# Minibinder variants against the S4 domain of ribosome-associated quality control protein P2

The target was the S4 RNA-binding domain of ribosome-associated protein quality control protein P2 from Bacillus subtilis. Its binding site spanned several strands and adjoining loops, combining an exposed tryptophan with polar and basic side chains.

Target sequence: LRLDAVCASMSRQSRQKSQTLVKNGLVKVNWKVVEDPSYIVAEGDMLSIRGFGRCSLTKIEGKTKKDKWRV

Starting minibinder, 94 residues: SSPVDFLLNELEDEIDAVQKKLSAKQQAAIARVLNALAQKIMAQPQSGPKKTGRKILRLFQKHAKKIEALPGGSHFARPFAKVERKFKRFIASL

Predicted starting complex, target first:
């Protein structure tokens, strides 16, 4: 799962605008700035976007998907 | 605004620079404890911000001690002391 896709979902922005957020250093994965929009997010990663909120990614169950999102 | 957001924002401000000094293995171990702390804090009720803030302070202190004991974790001692001081002032203002 690409970082820019998760950020688009989290921020309710376009994929392109989310790539900009990542490249501008506004996104952190596991408490570190990540500027690579193609970074692959793993189960248990904590993500934050300045101004939008935080989430912890949880394991996707079979064919159903669960993302726990806390602002 | 909220005690949850205040603490997590202060931690984000301090932690990135310290992590850059550490090996990837050390960073991963520290992040696991920080993520556990964040999950517990984010689960706290919204009512009673001063009471909630005091509980969060105790959680922070416990996890900070764990992190400082990890390999490379001593680098967090001064940053965590700074975060604790700011958070205590925030709680007092509630």
């Amino acid at each position: 799962l690409r970082l820019d896709a998760v950020c688009a979902s989290m921020s309710r922005q376009s994929r392109q605008k989310s790539q900009t957020l990542v490249k501008n250093g506004l996104v952190k994965v596991n408490w570190k700035v990540v500027e690579d929009p193609s970074y692959i997010v793993a189960e248990g990663d904590m993500l934050s976007i300045r101004g939008f909120g935080r989430c912890s990614l949880t394991k996707i169950e079979g064919k159903t998907k669960k993302d726990k999102w806390r602002v | 605004s909220s005690p949850v957001d205040f603490l997590l924002n202060e931690l984000e401000d301090e932690i990135d620079a310290v992590q850059k000094k550490l090996s990837a293995k050390q960073q991963a171990a520290i992040a696991r404890v920080l993520n556990a702390l964040a999950q517990k804090i984010m689960a706290q009720p919204q009512s009673g911000p001063k009471k909630t803030g005091r509980k969060i302070l105790r959680l922070f202190q416990k996890h900070a001690k764990k992190i400082e004991a990890l390999p490379g974790g001593s680098h967090f001692a001064r940053p965590f002391a700074k975060v604790e001081r700011k958070f205590k002032r925030f709680i007092a203002s509630l």

At the start, binder L11, E12 and I15 on helix 1 and L34 on helix 2 gathered around target W31, while binder L8, N9 and E12 engaged target R54. Binder Q27, N35 and Q39 supplied hydrogen bonds from helix 2, and binder M42 lay against target R70.

Every structure here, and every gain, loss or lack of change in binding, was estimated by computation rather than measured. Each candidate was built from and compared with the reference, meaning the best design up to that point. Mutations always refer to the binder.

## A31→L

A31→L reduced predicted binding. This helix 2 alanine had only grazed target N30 and W31, whereas leucine pressed against target W31 and K32. Binder Q39 also traded its hydrogen bond to target S56 for one to the backbone of target G44, suggesting that the extra bulk shifted the helix.

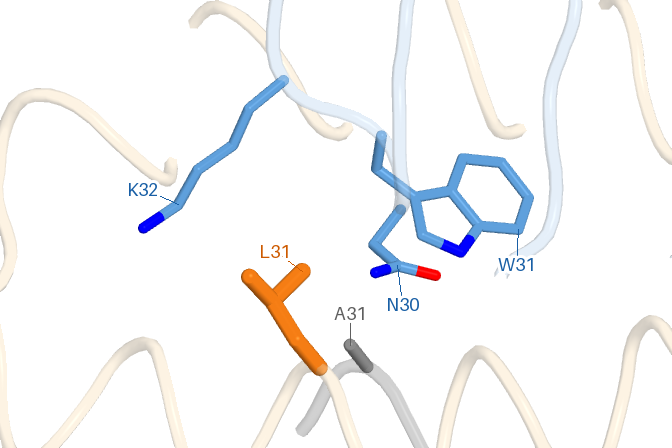
A31→L, with the old side chain in gray, the new one in orange, and target N30, W31 and K32 in blue. Dashes in these pictures mark polar contacts in a single prediction; only those that persist from model to model count as bonds in the text.

## Q39→L

With Q39→L, predicted binding was essentially unchanged, and the reference stayed. Leucine gave up the hydrogen bond to target S56 and rested against target M46, so a nonpolar contact may have compensated for a polar one.

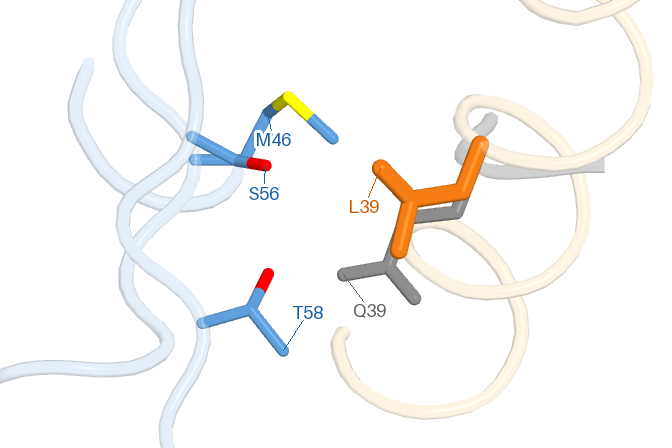
Q39→L beside target M46, S56 and T58.

## A31→Y

Predicted binding was reduced by A31→Y. Like leucine, tyrosine reached target W31 and K32, and the bond between binder Q39 and target S56 disappeared. New contacts elsewhere, including a salt bridge from binder D16 to target K28, apparently did not offset the cost of fitting in the ring.

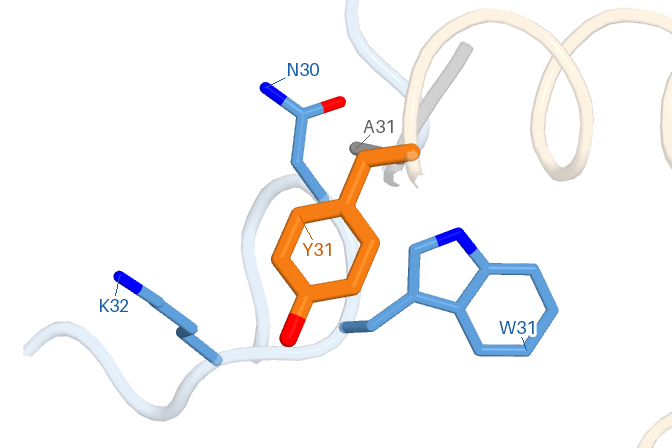
A31→Y with target N30, W31 and K32.

## N9→D + K21→Q + A43→Q

The combination N9→D + K21→Q + A43→Q probably reduced predicted binding and was not kept. On helix 1, D9 replaced a hydrogen bond to target R54 with salt bridges to target R54 and R70, while binder E12 lost its packing against target W31. Binder positions 21 and 43 had no lasting target contact before or after. The charge pairing looked favorable, and no single mutation could be blamed.

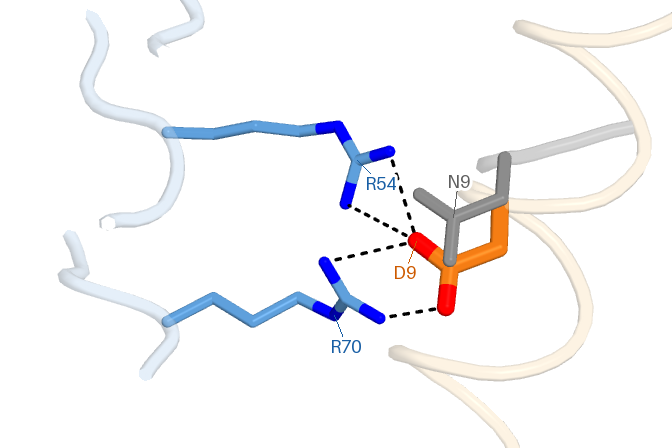
N9→D with target R54 and R70.

## M42→D

M42→D reduced predicted binding. Methionine had lain against target R70, and although aspartate can pair with arginine, this candidate could not be placed reliably on the target. The position may need a long, largely nonpolar side chain.

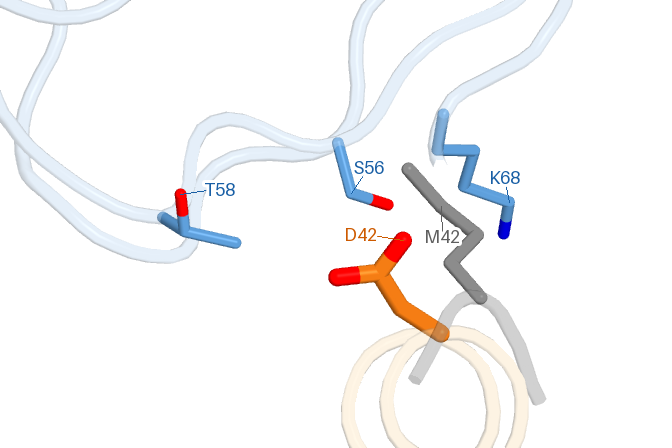
M42→D near target S56, T58 and K68, with the old binder overlaid on the new pose.

## L8→Y + E12→I + N35→Y

Together, L8→Y + E12→I + N35→Y reduced predicted binding. Binder L8 had contacted target R54, binder E12 had bonded to target S48 and R54, and binder N35 to target N30 and W31. No dependable model of the complex emerged. Lost polar bonds and added bulk were both plausible causes, but their effects could not be separated.

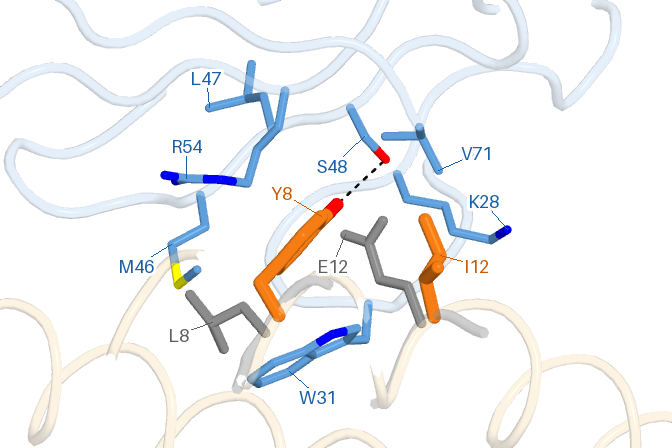
L8→Y and E12→I near target K28, W31, M46, S48 and R54, with the old binder overlaid on the new pose.

## E12→D

E12→D improved predicted binding and was carried forward in the new reference. The shorter acid on helix 1 kept the salt bridge to target R54, and its backbone bonded to target K28, though glutamate's contacts with target W31 and S48 were absent from this model. Binder D13 gained a salt bridge to target R50 and binder N35 met target M46, while binder N9 lost its bond to target R54. Holding the same charge on a shorter arm may have let the helices settle better.

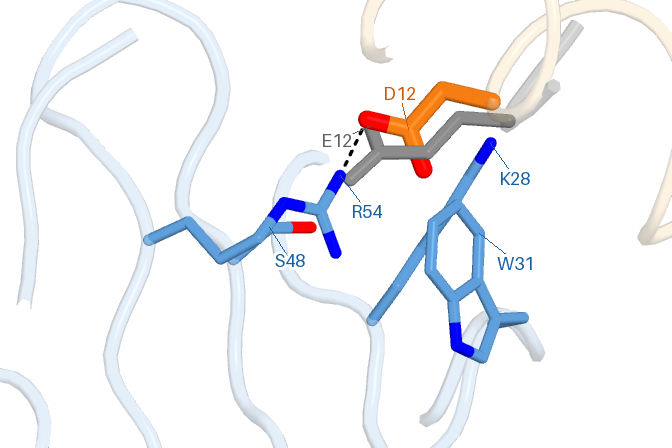
E12→D among target K28, W31, S48 and R54.

## A31→Y in the D12 background

On the new reference, A31→Y reduced predicted binding once more. Tyrosine again leaned on target W31 and K32 where alanine had made only light contact. Binder S2 and D5 picked up target R70, but the contacts with target K28, R50 and M46 that had accompanied E12→D were lost, consistent with the ring displacing the binder.

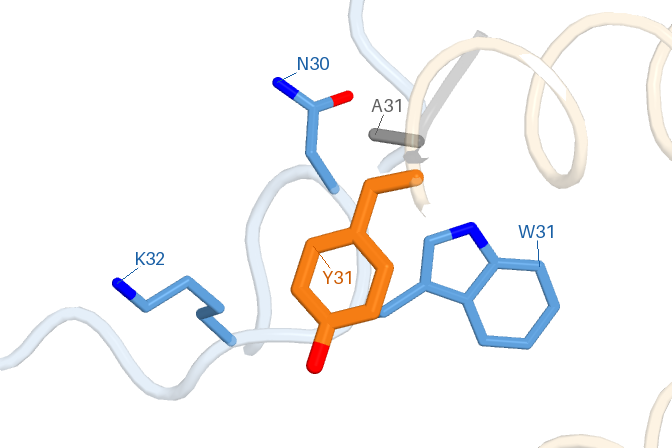
A31→Y alongside target N30, W31 and K32.

## D16→P

Predicted binding improved with D16→P, which joined the reference. The helix 1 aspartate had merely brushed target W31, K32 and V33. Proline sat against target K28, and binder Q27 gained packing against target K32, although the backbone bond from binder D12 to target K28 was lost. Proline often disrupts helices, but here its compact ring may have suited the nonpolar stem of the lysine.

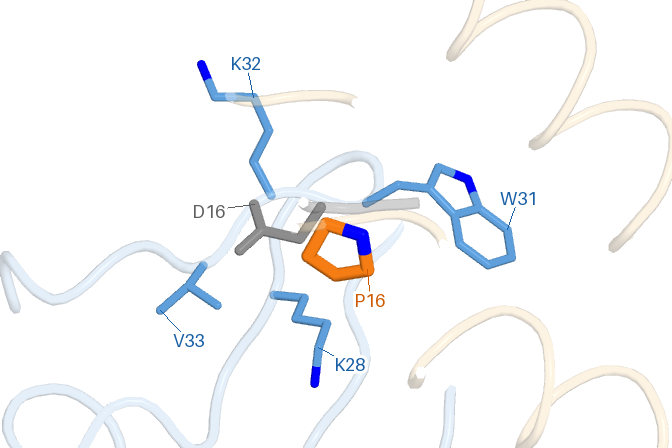
D16→P with target K28, W31, K32 and V33.

## I15→V

I15→V left predicted binding about the same and was not adopted on its own. Both side chains contacted target W31, so the extra carbon of isoleucine seemed dispensable. Binder D5 gained a salt bridge to target R70, while binder D12 lost packing against target K28.

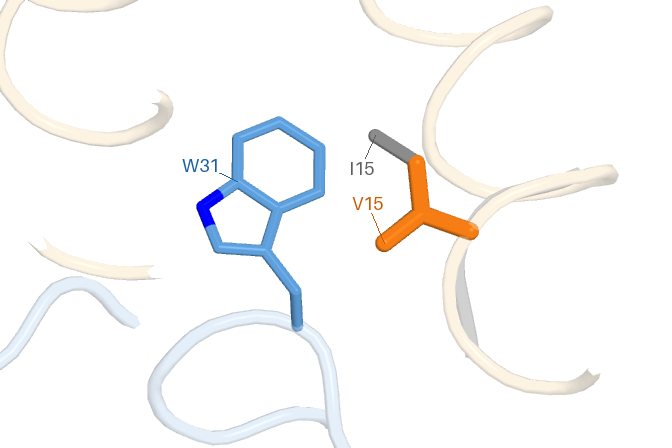
I15→V beside target W31.

## I15→V + I41→L + Q46→T

I15→V + I41→L + Q46→T slightly improved predicted binding, and all three mutations entered the reference. Valine preserved the contact with target W31, and binder D5 again paired with target R70. Binder position 41 on helix 2 still made no lasting contact, and position 46 in the following loop still only skimmed target R70. Because valine alone had been neutral, one or both of its companions probably contributed, but the contacts did not show how.

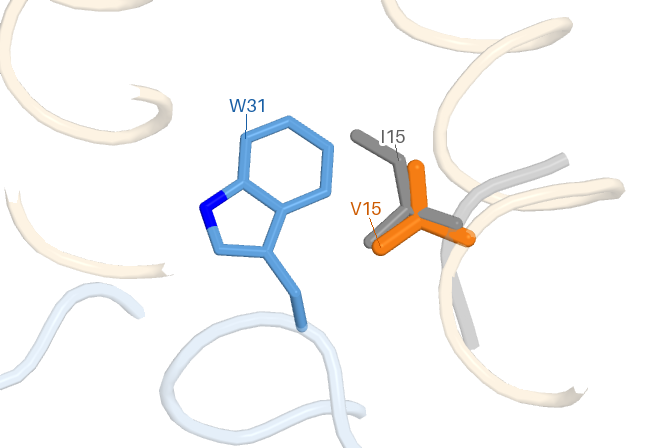
I15→V from the combined candidate, with target W31.

## Q39→R

Predicted binding was effectively unchanged by Q39→R, so glutamine stayed. Arginine maintained the packing against target M46 and exchanged the bond to target S56 for one to the backbone of target G44, while its own backbone bonded to target K68. As with leucine, different contacts seemed to serve about equally well.

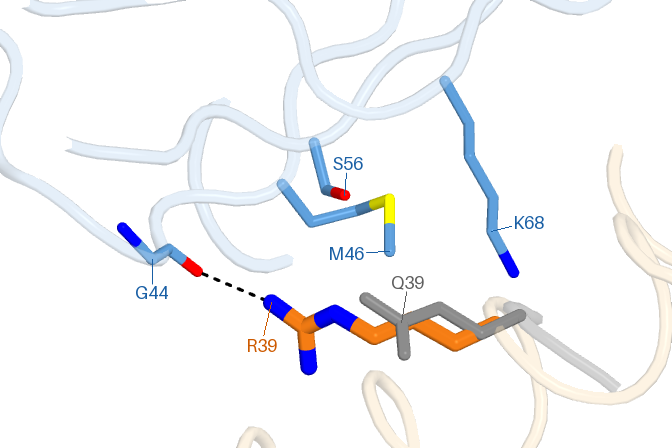
Q39→R with target G44, M46, S56 and K68.

## R89→K

R89→K made no appreciable difference to predicted binding and was not retained. Neither side chain at this helix 4 position engaged the target, and the positive charge was conserved. Small shifts elsewhere included the backbone bond of binder M42 moving from target R70 to target K68.

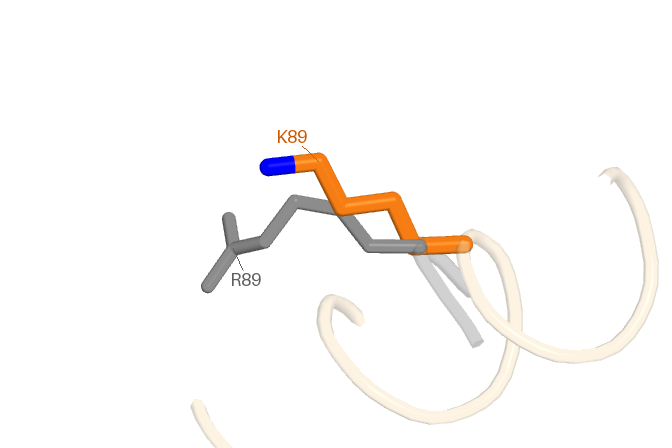
R89→K, with no target residue near enough to draw.

## A31→I

The A31→I candidate had reduced predicted binding. In this reference, alanine already fitted against target N30, and isoleucine met the same residue. Binder Q19 and A38 gained contacts with target W31, but binder D13 lost its salt bridge to target R50 and binder Q27 its packing against target K32. A larger residue again appeared to disturb the surrounding fit.

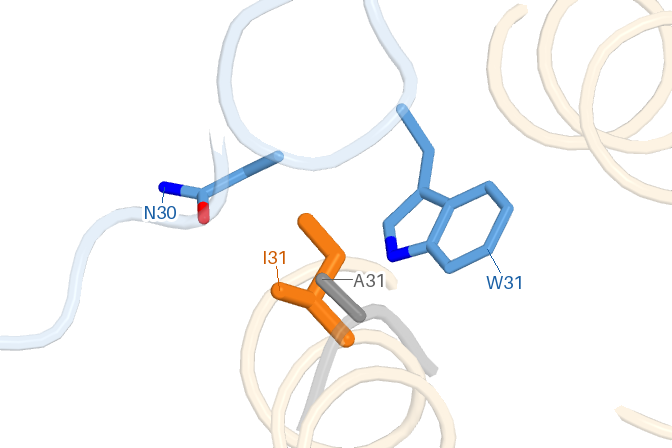
A31→I beside target N30 and W31.

## P16→I

P16→I reduced predicted binding. Proline in the reference touched both target K28 and W31, while isoleucine kept only the lysine. Despite some gains nearby, the hydrogen bond from binder D12 to target S48 was also lost. The advantage of proline therefore seemed to lie in its shape or backbone constraint more than in its nonpolar character.

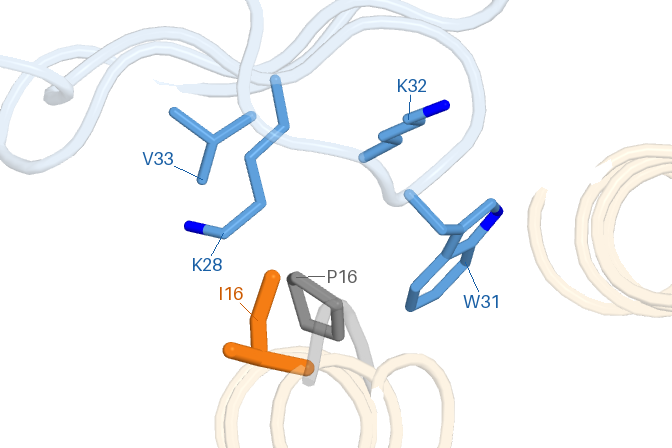
P16→I with target K28, W31, K32 and V33.

## V4→Y + A31→F + N35→L

Predicted binding was greatly reduced by V4→Y + A31→F + N35→L. In the reference, binder V4 met target R70, binder A31 met target N30, and binder N35 hydrogen-bonded to target N30 and W31. The candidate had no trustworthy bound arrangement. Bulk at position 31 matched earlier losses, and a leucine side chain cannot make asparagine's hydrogen bonds, but the share of each mutation remained unknown.

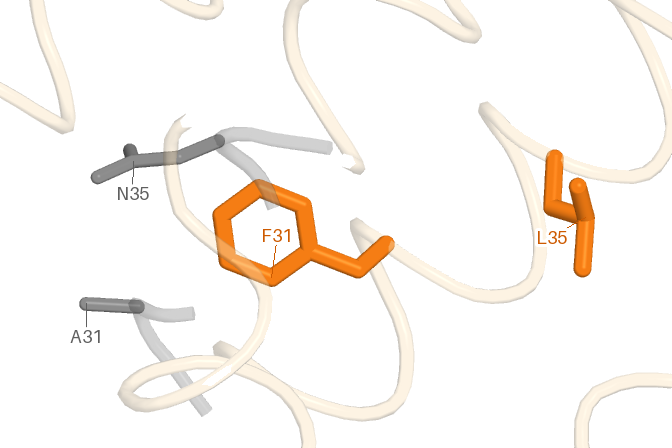
N35→L and A31→F, with the old binder overlaid on the new pose and no target residue near enough to draw.

## A31→I + Q39→R + T46→D

Combining A31→I + Q39→R + T46→D reduced predicted binding. Isoleucine lay against target N30, arginine bonded to target S56 and the target G44 backbone but left target M46, and aspartate lost threonine's faint contact with target R70. Binder V4 and D5 also lost their respective packing and salt bridge with target R70. The single mutations pointed to A31→I as a likely cause, although T46→D was never tested alone.

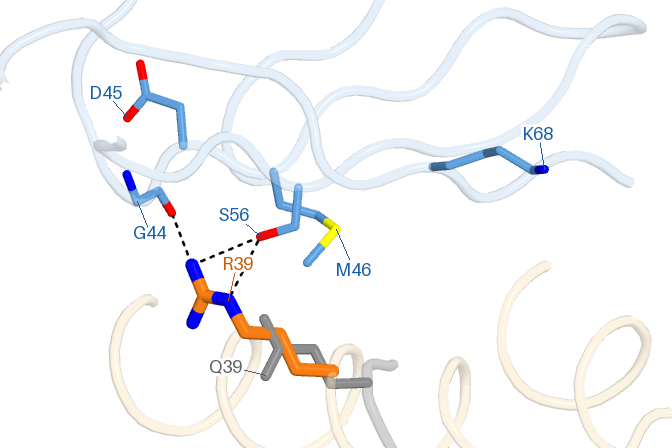
Q39→R from the combined candidate, with target G44, D45, M46, S56 and K68.

## D12→W

D12→W sharply reduced predicted binding. Tryptophan spread across target K28, W31, M46, L47, S48, R54 and W69, but forfeited the hydrogen bond to target S48 and the salt bridge to target R54. Broad packing apparently could not replace a small acid in this polar, positively charged spot.

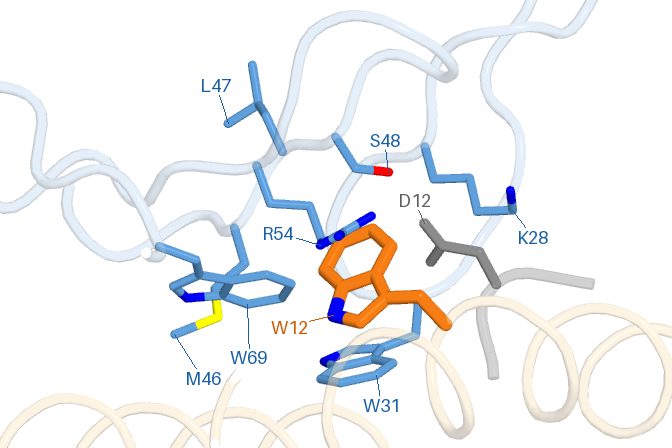
D12→W among target K28, W31, M46, L47, S48, R54 and W69.

## E12→D + I15→V + D16→P + I41→L + Q46→T

The best design overall carried these five mutations. Its predicted binding was greatly improved over the start, and its interface was modelled with moderate confidence.

Final sequence: SSPVDFLLNELDDEVPAVQKKLSAKQQAAIARVLNALAQKLMAQPTSGPKKTGRKILRLFQKHAKKIEALPGGSHFARPFAKVERKFKRFIASL

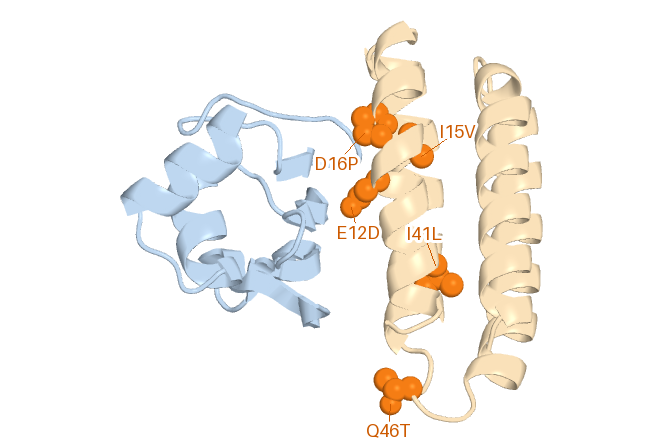
The final complex, with the target in pale blue, the binder in pale orange, and side chains that differ from the start as orange spheres.

## What the predictions favored

On helix 1, the predictions favored a short acid at binder position 12, facing target R54 and S48, and proline at position 16, against target K28 and W31. Nonpolar binder L11, V15 and L34 surrounded target W31, with isoleucine serving about as well at position 15. Binder V4 and L8 lay against target R70 and R54, and binder D5 and D13 paired with target R70 and R50, though none of these four was varied alone.

On helix 2, the predictions favored alanine at position 31, beside target N30, and methionine over aspartate at position 42, against target R54, K68 and R70. Binder Q27 and N35 hydrogen-bonded to the target loop from N30 to K32, although their individual worth was not established. Binder position 39 accepted glutamine, leucine or arginine.

The changes to avoid were larger side chains at binder position 31, a bulky nonpolar residue at 12, isoleucine in place of proline at 16, and aspartate at 42. Close fit and well-placed charge appeared to matter more to predicted binding than additional contact did.